Editing a minibinder against a Shimazuella DUF1128 protein

The starting design is a helical minibinder of 71 residues, modelled against a largely helical surface of a DUF1128 family protein from Shimazuella. All structures and binding effects here are computed, and none has been measured.

Target sequence: MTTNENKNPDLETLVLEIKNHLNVVNAALIQPEDFSAASYDDIVELHEYVKKKQGKLTLMEIEGVLDELRSLRQSK

Starting design: SKSVLIRIFTRGKFRKLFLDIKELVSKNEGDEVELFEKLVEIAKKELGVSEEEAKDIVEDILEVILELMKN

Backbone model:
């Protein structure tokens, strides 16, 4: 069987899942299409972090994640 | 790689707490349990969060410090 178990999730999926874990209004201003492939590895790392927290981020952590997303959006 | 986590916890509103914890960790030669309890109290004071939230943040910051020491 040649399943895609090693296939990396696409950038759109990762960004949408990050937004879902943040569950805040300000995350609605961040869209998957704002990010380039150059940010992929950083988005993977961020996704792993928010997934590990299982949506139990403090407000300070949420602010930090949002600041990082905005930075990655601008640095393409 | 933990480059994103390093940036999150060394910048912004976490910067002061990160530096305070890093200094205390570097100077500590005593009981690690007492050190951890002291770090949690500092996080509660600086961030205005609950003890449970402070413990979680301190653990994340300690992980960032450990990652930085690997290089």
């Amino acid at each position: 069987m040649t399943t895609n178990e090693n296939k990396n999730p696409d950038l759109e999926t990762l960004v949408l899942e990050i937004k879902n874990h943040l569950n805040v209004v300000n995350a609605a201003l961040i869209q998957p299409e704002d990010f380039s492939a150059a940010s992929y590895d950083d988005i993977v790392e961020l996704h792993e972090y928010v997934k590990k927290k299982q949506g139990k981020l403090t407000l300070m952590e949420i602010e930090g994640v949002l600041d990082e997303l905005r930075s990655l959006r601008q640095s393409k | 790689s933990k480059s994103v986590l390093i940036r999150i916890f060394t910048r912004g509103k976490f910067r002061k707490l990160f530096l305070d914890i890093k200094e205390l960790v570097s100077k500590n030669e005593g009981d690690e349990v007492e050190l951890f309890e002291k770090l949690v109290e500092i996080a509660k004071k600086e961030l205005g969060v609950s003890e449970e939230e402070a413990k979680d943040i301190v653990e994340d910051i300690l992980e960032v410090i450990l990652e930085l020491m690997k290089n």

The binder's first helix lies along the target, with S3, V4 and L5 making backbone hydrogen bonds to target E45. R7 forms salt bridges with target D42 and E68, I8 rests on target G64, V65 and E68, and L5 and F9 lean on target Y49. Binder K13 and F14 meet target M60. From the fourth helix, binder E53 touches target T58, while D56 and D60 pair with target K53. Each mutant is made from the running best and compared with it.

1. What happens with L5→P? Binder L5, in the first helix, packs against target Y49 and hydrogen-bonds through its backbone to target E45. The edit is expected to hurt, and the mutant has no reliable placement on the target. Proline lacks a backbone NH and cannot reach as far as leucine, so it probably compromises both interactions.

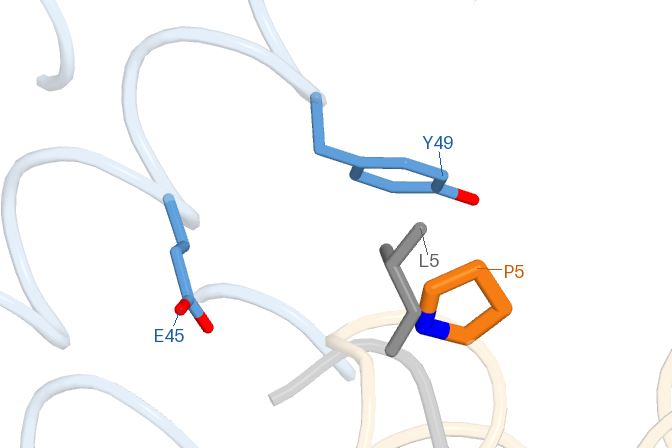
L5→P near target E45 and Y49, with the old side chain in gray, the new one in orange and target residues in blue. In every panel, a dashed line is a polar contact in that particular model; the text goes by what most predictions agree on, which may be fewer bonds.

2. How does D60→E fare? Binder D60, in the fourth helix, hydrogen-bonds to target Y49 and forms a salt bridge with target K53, close to the like charge of target E61. The mutant comes out behind in the prediction, with its position uncertain. Glutamate keeps the charge but adds a carbon, which suggests that the acid must sit at aspartate's distance from the helix.

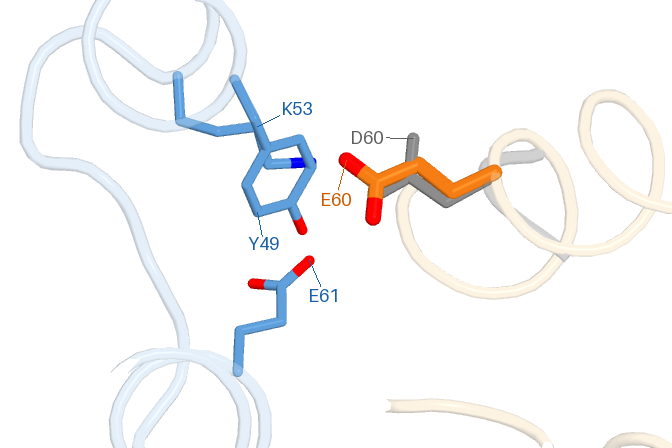
D60→E, overlaid on the earlier design's pose, with target Y49, K53 and E61.

3. What does L5→F do? It puts an aromatic ring in place of the leucine that meets target Y49 and E45. This is expected to hurt, and no dependable binding arrangement emerges. Phenylalanine is hydrophobic and keeps the backbone NH, so the likely trouble is a broad, rigid ring in a space that suits leucine.

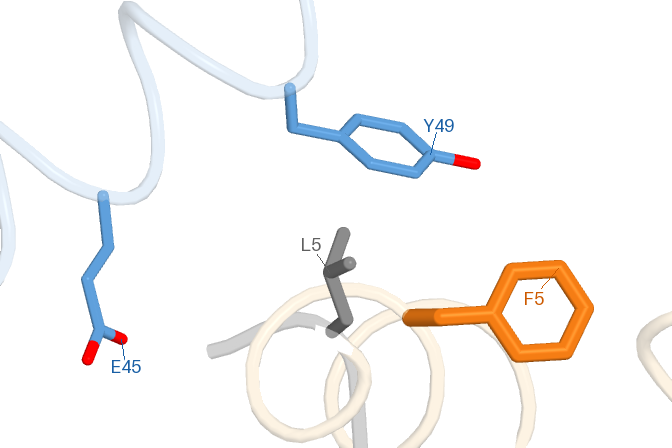
L5→F beside target E45 and Y49.

4. Does T10→S make a difference? Binder T10, in the first helix, has no lasting contact with the target. The mutant comes out ahead in the prediction and becomes the running best. S10 makes no lasting contact either, but binder D60 now also packs against target Y49, and binder K13 stops packing against target E63. Removing threonine's methyl group may let the helix settle differently, though the contacts give no direct explanation.

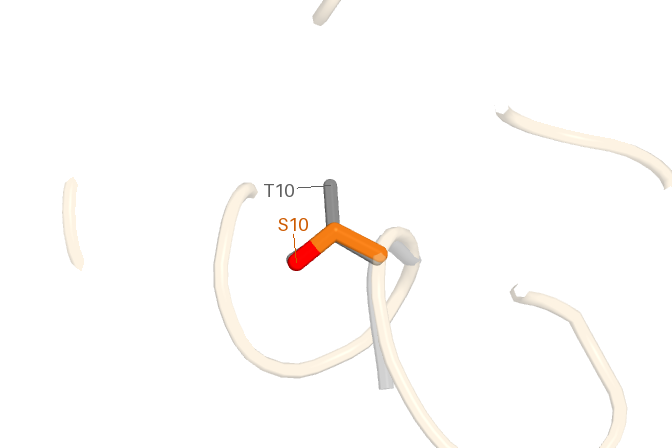
T10→S, with no target residue near enough to be drawn.

5. What about L5→Q, now with S10 in place? The leucine still lies against target Y49, with its backbone bonded to target E45. The edit is expected to hurt badly, leaving the binder without a credible pose. A polar amide is probably a poor partner for the tyrosine's ring. Taken with proline and phenylalanine, this suggests that the position needs both leucine's shape and its nonpolar character.

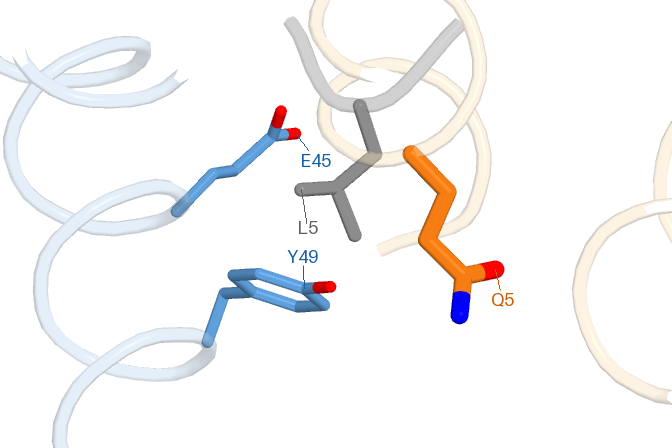
L5→Q next to target E45 and Y49.

6. What follows from K13→P? Binder K13 sits in the loop after the first helix and, in the running best, holds no consistent contact with the target. Predicted binding is about unchanged, and the edit is not kept. P13 packs against target M60, but this brings no net gain. A loop probably accommodates proline's fixed backbone more easily than a helix does.

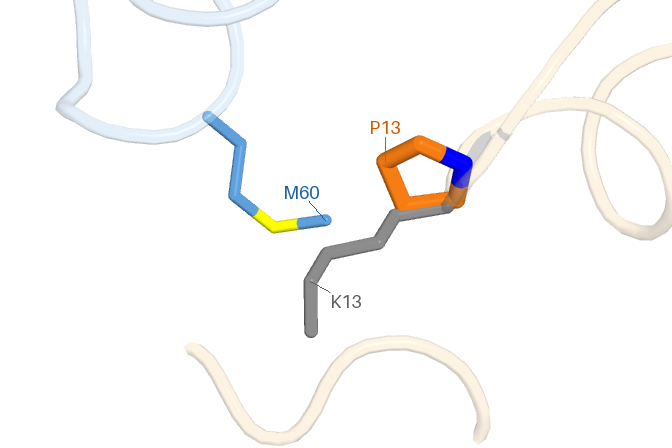
K13→P alongside target M60.

7. How does the design respond to E53→N? Binder E53, in the fourth helix, packs against T58 in a target loop. The mutant comes out far behind in the prediction, and where it would sit is unclear. Asparagine is shorter, uncharged and less inclined to form a helix, and any of these could weaken this edge of the interface.

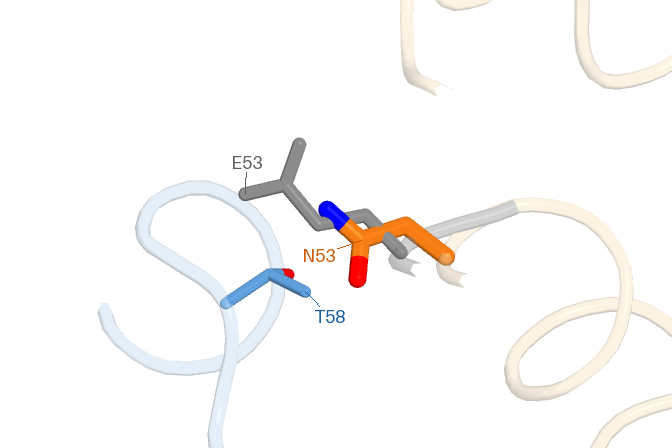
E53→N near target T58.

8. What is the effect of D60→Y? By now binder D60 both packs against and hydrogen-bonds to target Y49, while pairing with target K53 near E61. The swap is expected to hurt a great deal, and the model cannot place the mutant with confidence. Tyrosine gives up the salt bridge and adds bulk. Since glutamate also fell behind, a short acid seems the best fit among those tried.

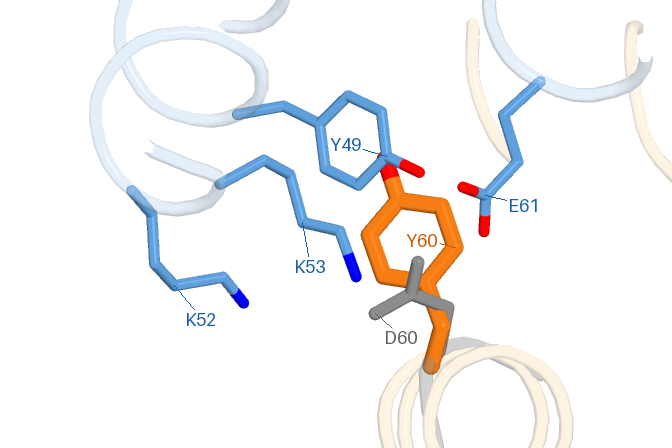
D60→Y, overlaid on the earlier design's pose, with target Y49, K52, K53 and E61.

9. Where does D56→E lead? In the running best, binder D56 in the fourth helix only grazes target K53, K56 and E61. The prediction puts the mutant far behind, with no settled pose. Such light contacts do not account for so large a loss, but the longer side chain may crowd the site or carry its negative charge closer to target E61.

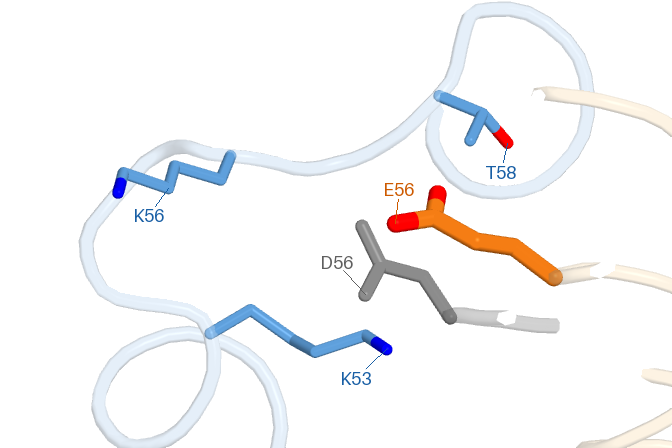
D56→E with target K53, K56 and T58.

10. How does F14→W turn out? Binder F14, in the second helix, packs against target M60 and E61. The edit is expected to hurt severely, and the modelled complex becomes unreliable. Both side chains are aromatic, but tryptophan's double ring may be too large to lie here without pushing the two proteins apart.

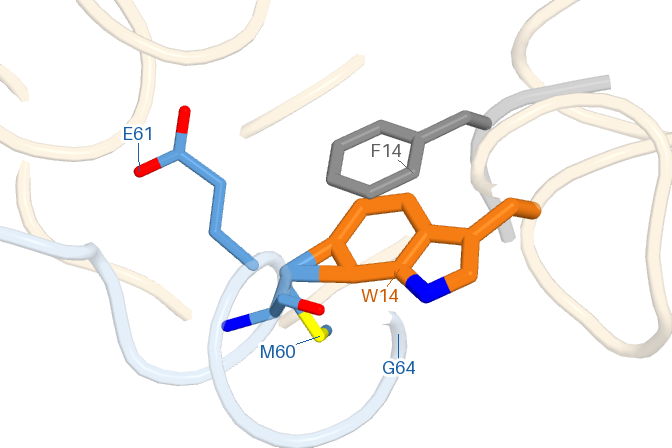
F14→W beside target M60, E61 and G64.

11. What does F9→Y bring? Binder F9, in the first helix, rests against target Y49 and E61 in the running best. The mutant comes out well behind in the prediction and finds no convincing position. The only addition is a hydroxyl at the tip of the ring, which may lack room or a hydrogen-bonding partner there.

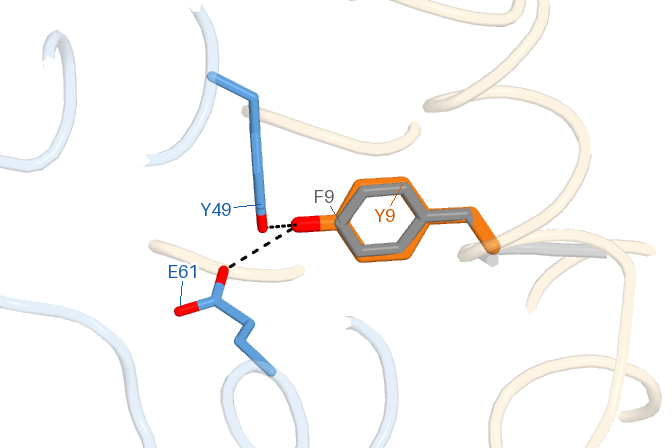
F9→Y with target Y49 and E61.

12. Does K2→Y matter? Binder K2 lies just before the first helix and only brushes target E45. The change is expected to hurt greatly, with the binder's placement left in doubt. That faint contact explains little. One possibility is that lysine's positive charge helps at a distance, since this part of the target is acidic.

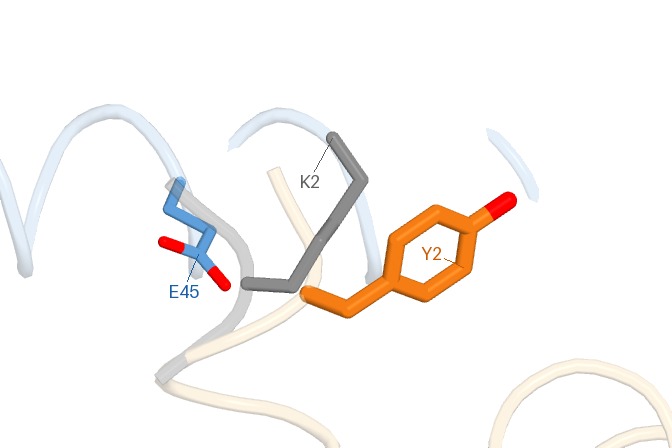
K2→Y near target E45.

13. And what of K2→A? The same lysine, at the fringe of target E45, is now cut back to a methyl group. This mutant also comes out far behind in the prediction, without a trustworthy pose. With both a large and a small replacement losing, bulk alone is an unlikely cause. Both remove the charge, which fits the electrostatic idea without proving it.

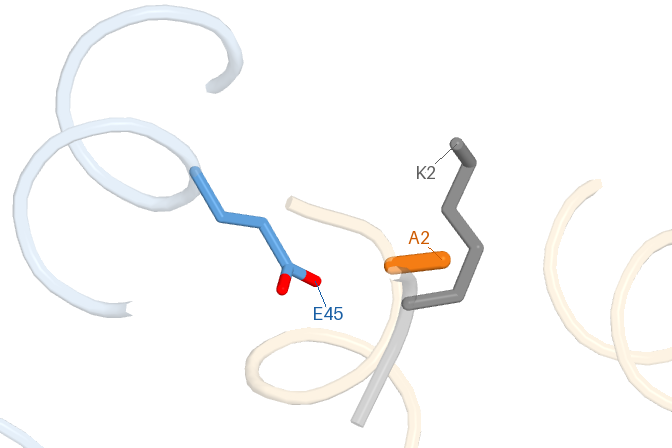
K2→A, overlaid on the earlier design's pose, with target E45.

14. How does F9→L compare? It replaces the ring that packs against target Y49 and E61 with a branched aliphatic side chain. The edit is expected to hurt substantially, and no clear binding mode is found. Leucine is nonpolar but probably cannot supply the same flat surface. Together with the tyrosine result, this points to a close fit around phenylalanine.

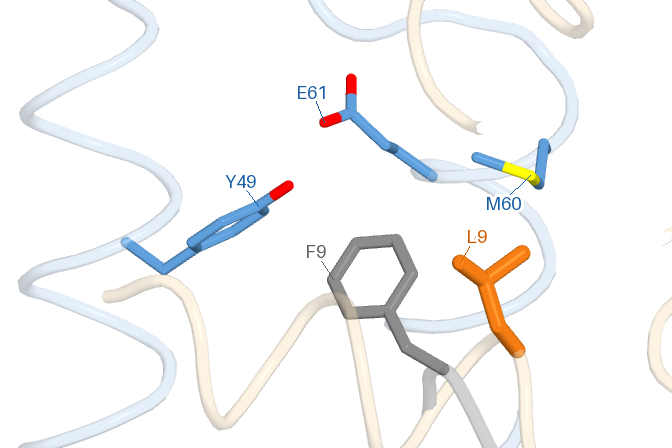
F9→L among target Y49, M60 and E61.

15. What happens with E53→L? The binder glutamate that packs against target T58 gives way to a hydrophobic residue. In the prediction the mutant falls far behind, and its docking is uncertain. Leucine favors helices, so helix preference alone cannot explain both this and the asparagine result. Glutamate's reach or charge probably matters, although the contact with T58 does not show which.

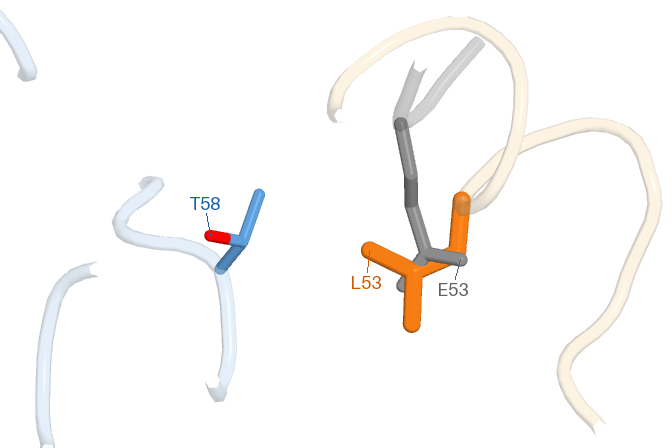
E53→L next to target T58.

16. What does V4→A do? Binder V4, early in the first helix, packs against target D42, E45, L46 and E68 and makes a backbone hydrogen bond to E45. The edit is expected to help, and it joins S10 in the running best. A4 keeps all these contacts. Alanine is smaller and favors helices more than valine does, so it may let the helix sit more comfortably among these mostly acidic neighbors.

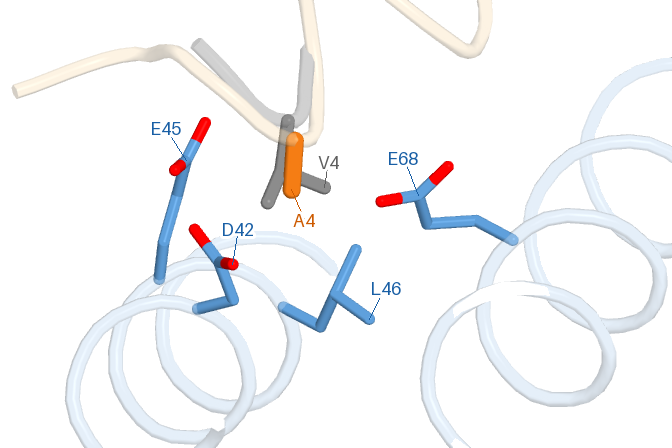
V4→A among target D42, E45, L46 and E68.

17. How does D56→S fare? With S10 and A4 in place, binder D56 forms a salt bridge with target K53 and lies close to the like charge of target E61. The mutant comes out ahead in the prediction and is kept. S56 hydrogen-bonds to both K53 and E61. Binder K13 and I57 gain packing against target M60, while K13 loses a salt bridge to target E63 and F14 no longer packs against target E61. A small, neutral hydroxyl probably serves both charged neighbors without repelling either, which also fits the loss seen with glutamate.

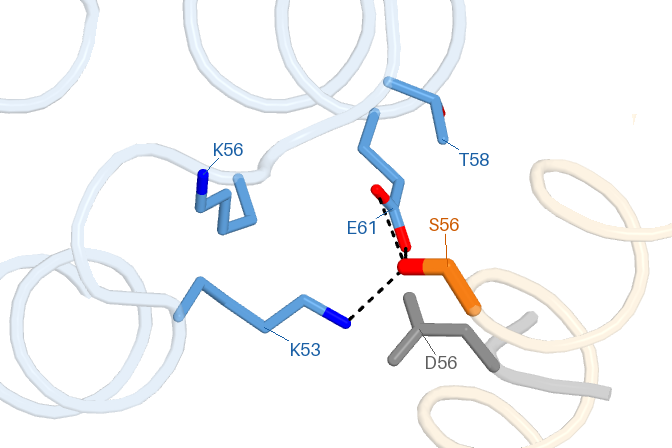
D56→S with target K53, K56, T58 and E61.

The best design overall carries V4→A/T10→S/D56→S. It comes out far ahead of the starting design in the prediction, and its interface is modelled with confidence.

Final design: SKSALIRIFSRGKFRKLFLDIKELVSKNEGDEVELFEKLVEIAKKELGVSEEEAKSIVEDILEVILELMKN

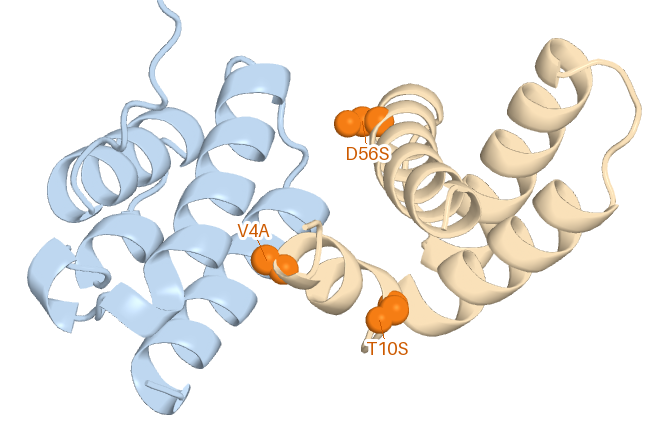
The final complex, with the target in pale blue, the binder in pale orange and the side chains that differ from the start as orange spheres.

What does this target want from a binder? The predictions favor a helix whose first turn offers backbone hydrogen bonds to target E45, with a small alanine at binder position 4. They favor leucine at 5 and phenylalanine at 9 against target Y49, and phenylalanine at 14 against target M60. Binder K13, L47, V49 and I57 also gather around M60 in the final model. Binder I8 packs on target G64 and V65, R7 and R11 pair with the acidic patch of target D42 and E68, and binder E63 pairs with target K52. Of these supporting positions, only 13 was edited.

On the fourth helix, the predictions favor short polar side chains: aspartate at binder position 60 for target Y49 and K53, and serine at 56 for target K53 and E61. They also favor glutamate at binder position 53, lysine at 2 and serine at 10, for less clear reasons. They weigh against proline, phenylalanine or glutamine at 5, reshaping the rings at 9 and 14, and longer side chains at 56 and 60, even when the charge stays the same.